# A nanobody against UPF0235 protein COA65_09540

The nanobody covered a patch of UPF0235 protein COA65_09540, from Alphaproteobacteria, that ran from the loop near the N-terminus, across a strand edge and a neighbouring hairpin, to the C-terminal helix.

Target sequence: MAKGHPFSERAGVTGVTYVAVHVTPKASRTRIEGLRTDAKGETALKIAVTAAPDQGKANAAMCRLLAREWGLAKRQITIVQGAKARRKLLRLSDNRNALAQRLEAWLKTHHG

Starting nanobody: EVQLVESGGGLVQAGGSLRLSCVASGITSSLFIMAWYRQPPGNERDWVATIVVGRTVYADSVKGRFTVSRDNAKNTLYLQMNSLEPEDTATYYCWDQFRRIWGQGTLVTVSS

All structures and changes in binding described here were computed, and none was measured. Numbering is sequential along each chain, with no antibody scheme applied. Each candidate was built on the baseline, the best design up to that point, and compared with it.

## CDR1 and CDR2 at the helix and hairpin

The first candidate, S30Y/R55K, was predicted to be beneficial. In CDR1, Ser30 had hydrogen-bonded to the target's Glu104, which Tyr30 only grazed. In CDR2, Arg55 had made no lasting contact, whereas Lys55 hydrogen-bonded to the backbone of the target's C-terminal Gly112. A chain end is a plausible partner for a lysine amine, but neither mutation was tested alone. Both entered the baseline.

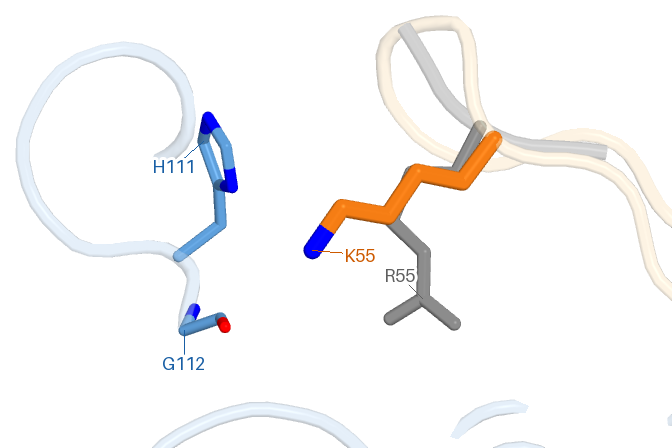
R55K near the target's His111 and Gly112, with the old side chain in gray, the new one in orange and target residues in blue. In every panel, a dashed line is a polar contact in that particular model; the discussion ignores those that don't recur across predictions.

F32Y/K55Y was predicted to be strongly deleterious, and no reliable binding pose emerged. Phe32 in CDR1 had rested against Glu104 and Lys108 of the target helix, while Lys55 had reached Gly112. An added hydroxyl may have fitted the helix poorly, or the lysine may have been missed; the two could not be separated.

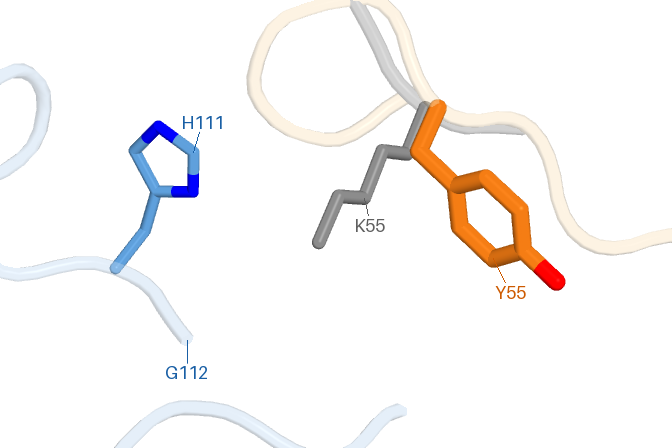
K55Y laid onto the baseline pose, near the target's His111 and Gly112.

For V57T in CDR2, the prediction was also strongly deleterious, with the complex left uncertain. Val57 had packed against the target's Thr37. Threonine has almost the same shape but swaps a methyl for a hydroxyl, which suggested that this contact preferred a nonpolar surface.

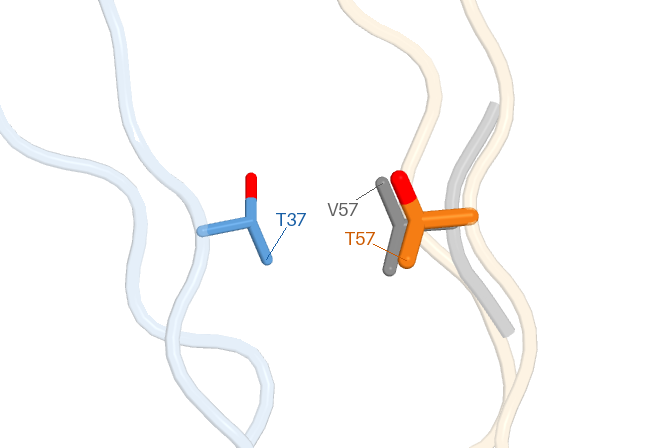
V57T beside the target's Thr37.

## CDR3 along the strand edge

F98S was predicted to be deleterious. Phe98 had made a backbone hydrogen bond with the target's Tyr18 while its ring lay against Thr17, Leu103 and Leu107, between strand and helix. Serine kept the backbone bond but none of the packing, probably because it was too small and polar. The binder's Ile101 gained contact with the target's Ala11, evidently without compensating.

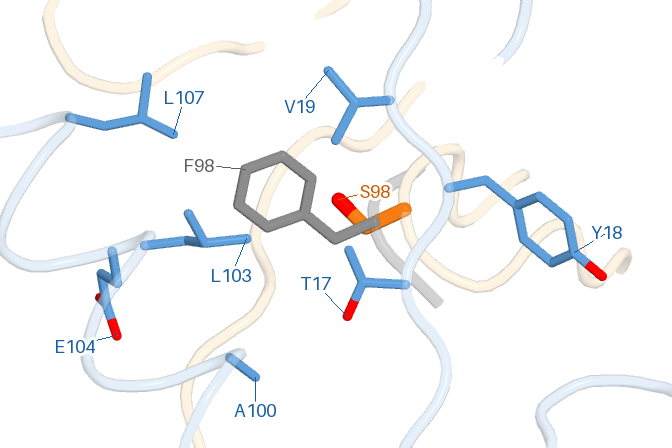
F98S among the target's Thr17, Tyr18, Leu103 and Leu107.

The pair K55R/R100Y came out as strongly deleterious in the prediction and could not be placed with confidence. Besides replacing the lysine that reached Gly112, it removed Arg100, which had packed on the target's Tyr18 and Leu89 and formed a salt bridge with Glu42. The starting design had docked with Arg55, so suspicion fell more on the tyrosine, though it was not isolated.

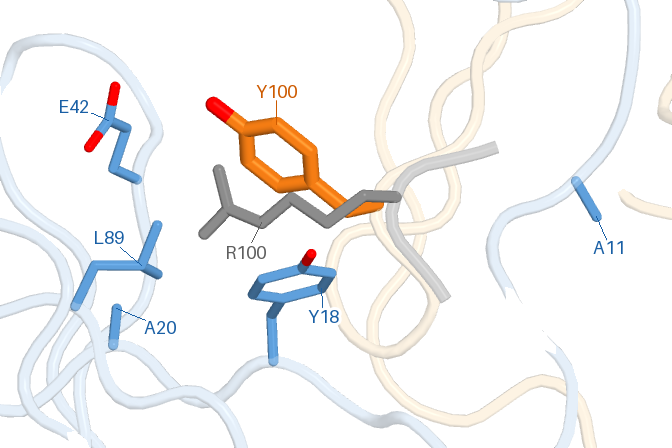
R100Y near the target's Tyr18, Glu42 and Leu89.

On its own, R100M was predicted to be deleterious. Methionine retained the packing on the target's Tyr18 and Leu89 and added Phe7, while the binder's Glu44 picked up the target's Lys3. These gains apparently fell short of replacing the salt bridge to Glu42, which an uncharged side chain cannot form.

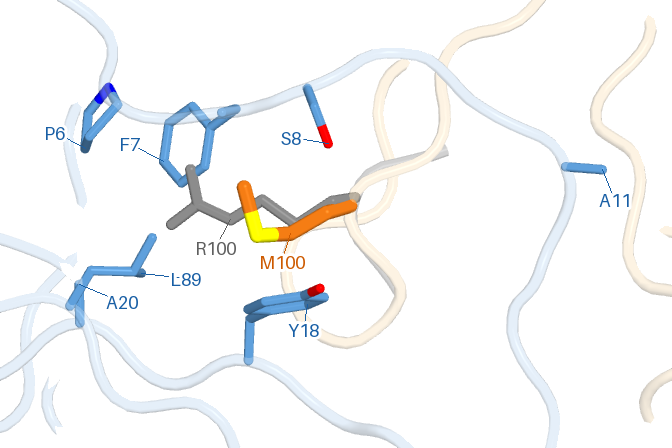
R100M with the target's Phe7, Tyr18 and Leu89.

Next door, R99F was likewise predicted to be deleterious. Arg99 had only brushed the target's Ala100 and Glu104, and the phenylalanine made equally faint contact with Val16, Thr17 and Tyr18. The binder's Val57 also lost its packing on the target's Thr37. The ring found no real seat, and removing a positive charge near Glu104 may have added to the cost.

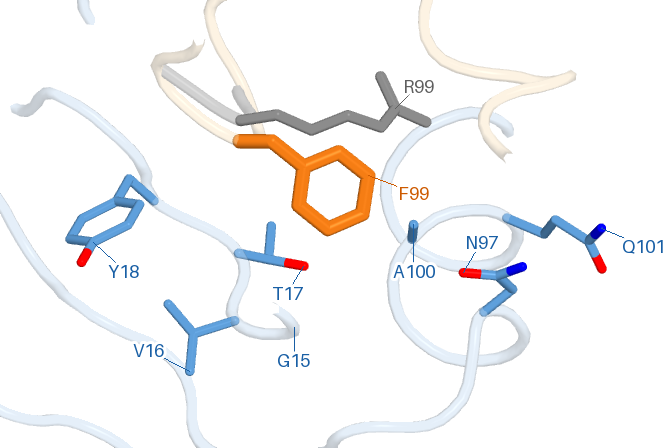
R99F near the target's Val16, Thr17, Tyr18 and Ala100.

F98L was predicted to be beneficial. Leucine preserved the backbone bond to the target's Tyr18 and the packing on Thr17, and it leaned on Glu104 in place of Leu103 and Leu107. The binder's Gln97 also gained packing on the target's Glu42. Read alongside serine, this suggested that the site wanted a hydrophobic group, with a compact one letting the loop settle better than a ring. Leu98 joined the baseline.

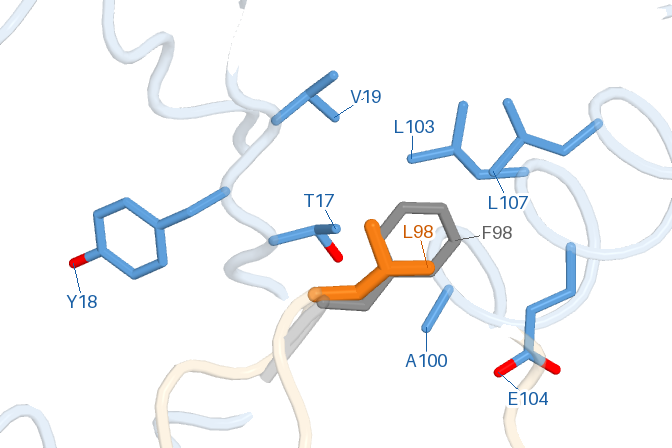
F98L among the target's Thr17, Tyr18, Leu103, Glu104 and Leu107.

With I101T, the predicted effect was strongly deleterious, and the model offered no dependable pose. The binder's Ile101 had packed on Ala11 in the target's N-terminal loop. A shorter, more polar side chain might cover that methyl group poorly, although so modest a contact hardly explained so large an effect.

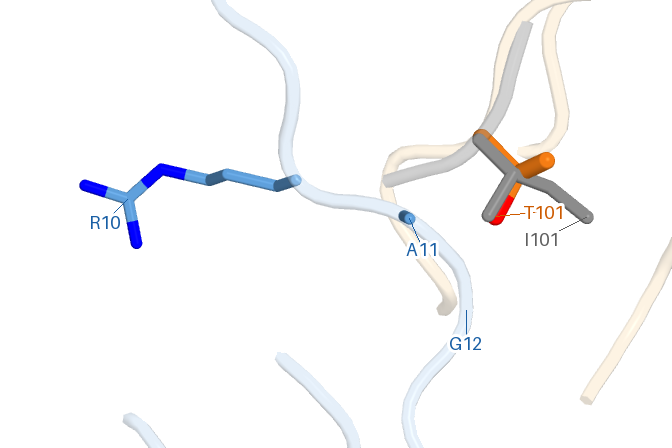
I101T laid onto the baseline pose, beside the target's Arg10, Ala11 and Gly12.

## CDR2 and CDR3 around the hairpin

V52S/L98F was predicted to be strongly deleterious, again without a trustworthy pose. Val52 in CDR2 had packed on the target's Thr43, and Leu98 on Thr17 and Glu104. Phe98 had supported a pose in earlier baselines, so losing valine's nonpolar contact was a plausible contributor, but the serine was never tested alone.

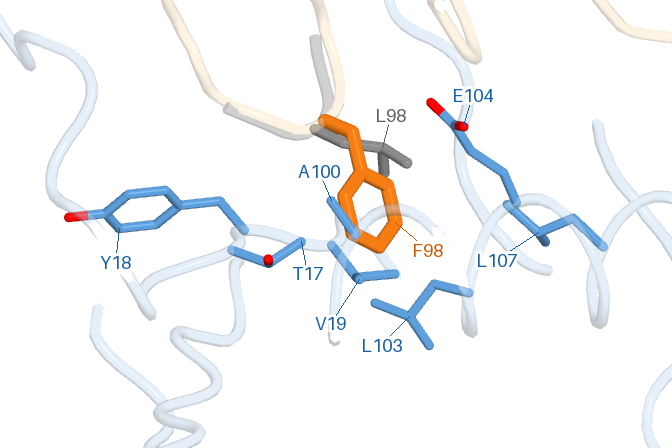
L98F laid onto the baseline pose, near the target's Thr17, Tyr18 and Glu104.

Trimming CDR3 with Q97A was also predicted to be strongly deleterious and left the binding mode unresolved. Gln97 had packed on the target's Glu42 and Thr43 and hydrogen-bonded to the Thr43 backbone. Alanine has neither the reach nor the amide, so it probably removed an anchor on the hairpin.

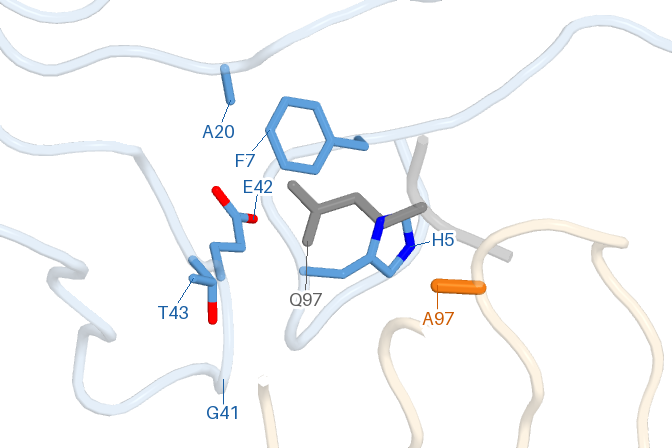
Q97A near the target's Gly41, Glu42 and Thr43.

A strongly deleterious prediction followed for T50Q in CDR2, for which no convincing complex was found. Thr50 had packed on the target's Thr37 and hydrogen-bonded to the backbone of Gly41. Glutamine can also donate a hydrogen bond, but it was probably too long for such a close approach.

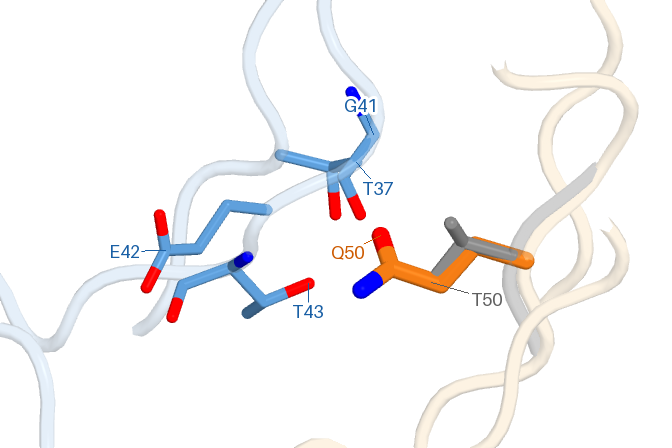
T50Q laid onto the baseline pose, near the target's Thr37 and Gly41.

## The surface around the target's Tyr18 and Leu89

V52I/R100M was predicted to be strongly deleterious. Ile52 still packed on the target's Thr43, and Met100 on Tyr18 and Leu89, but the Glu42 salt bridge was gone. The binder's Thr50 lost its packing on the target's Thr37, Trp95 and Gln97 lost theirs on Glu42, and Asp96 came close to the like-charged Glu104. The larger isoleucine may have disturbed the fit at the hairpin, though its share of the loss was uncertain.

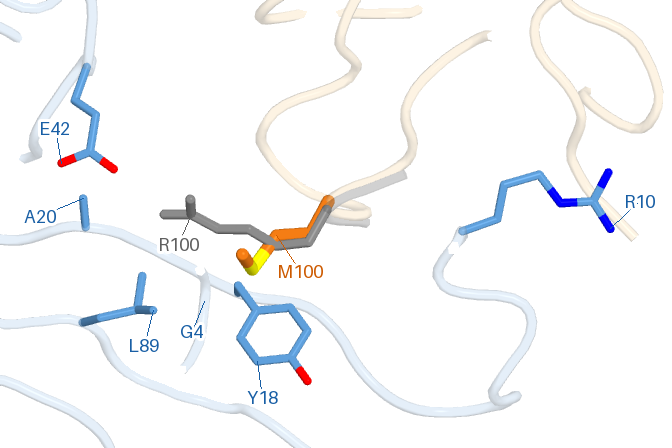
R100M near the target's Tyr18, Glu42 and Leu89.

The prediction for R100L was deleterious. Leucine packed on the target's Ala11 and Tyr18 but gave up Leu89 and the Glu42 salt bridge, and the pose shifted. In CDR1, Tyr30 gained packing on the target's Glu104, and Phe32 gained Leu103 but left Lys108. In CDR3, Gln97 lost its packing on Glu42, and Arg99 lost a salt bridge that it made with Glu104 in this baseline. As with methionine, nonpolar packing alone seemed a poor substitute for arginine.

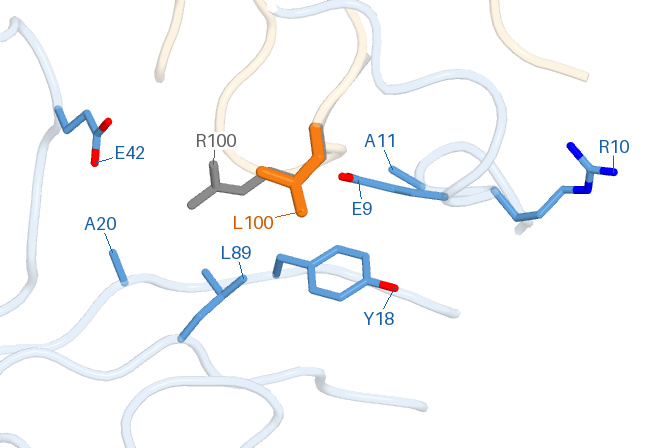
R100L with the target's Ala11, Tyr18, Glu42 and Leu89.

Y30S/R100M was predicted to be strongly deleterious. Ser30, like the tyrosine, made only glancing contact with the target's Glu104. Met100 kept Tyr18 and Leu89 without the salt bridge, and the binder's Gln97 no longer packed on Glu42. The drop was larger than for R100M alone on an earlier baseline, hinting that Tyr30 mattered, but its contacts did not show why.

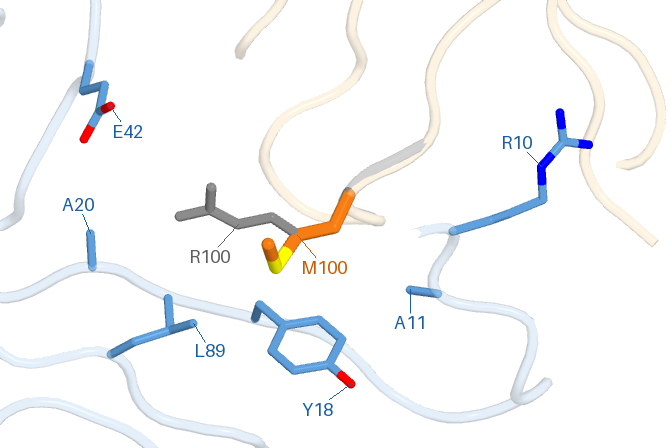
R100M near the target's Ala11, Tyr18, Glu42 and Leu89.

R100W was predicted to be beneficial. Tryptophan also gave up the Glu42 salt bridge, and Gln97 lost its packing there. However, Trp100 held on to the target's Tyr18 and Leu89, packed on Arg10, hydrogen-bonded to Ser8 and made a backbone hydrogen bond with Gly12. The framework residues Gln39 and Tyr93 also gained packing on the target's Phe7. The broad indole, with its hydrogen-bond donor, seemed to engage the N-terminal loop well enough to outweigh the lost charge. The mutation was kept.

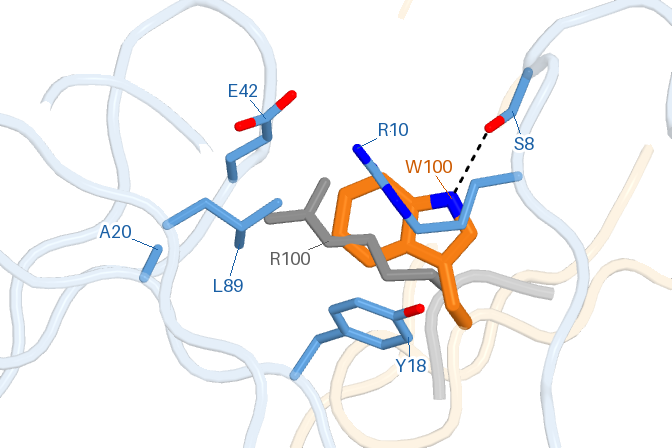
R100W among the target's Ser8, Arg10, Tyr18, Glu42 and Leu89.

## The whole interface

The best design carried S30Y/R55K/F98L/R100W. It was predicted to bind far better than the starting nanobody, with moderate confidence in the modelled interface.

Final nanobody: EVQLVESGGGLVQAGGSLRLSCVASGITSYLFIMAWYRQPPGNERDWVATIVVGKTVYADSVKGRFTVSRDNAKNTLYLQMNSLEPEDTATYYCWDQLRWIWGQGTLVTVSS

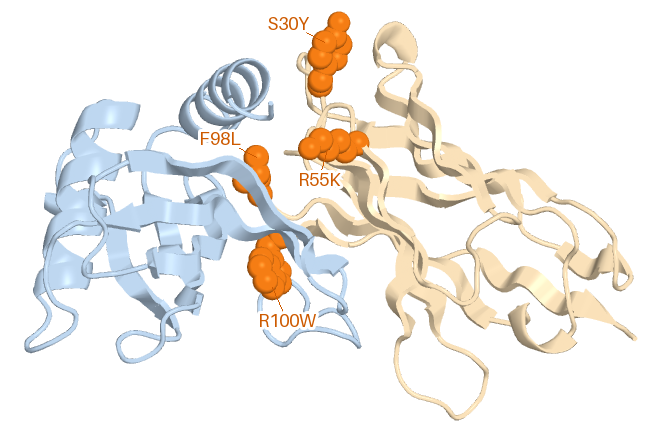
The final complex, with the target in pale blue, the binder in pale orange and the side chains that differ from the start as orange spheres.

The predictions favored a CDR3 held against the backbone of the target's Tyr18, with a compact hydrophobic leucine at binder position 98 and an arginine at 99 near the target's Glu104. At binder position 100 they favored packing on Tyr18 and Leu89 combined with a polar interaction, best supplied by tryptophan reaching the N-terminal loop and next best by arginine pairing with Glu42.

At the target's hairpin, they favored keeping the binder's short Thr50 and longer Gln97 for hydrogen bonds to the backbone, and small nonpolar valines at 52 and 57. Phe32 stayed against the helix. Tyr30 and Lys55 were supported only as a pair, and neither made a steady contact in the final model.

The changes to avoid, by these predictions, were polar replacements for the binder's Val57, Leu98 or Ile101, lengthening Thr50, truncating Gln97, putting phenylalanine at 99, and placing methionine or leucine at 100.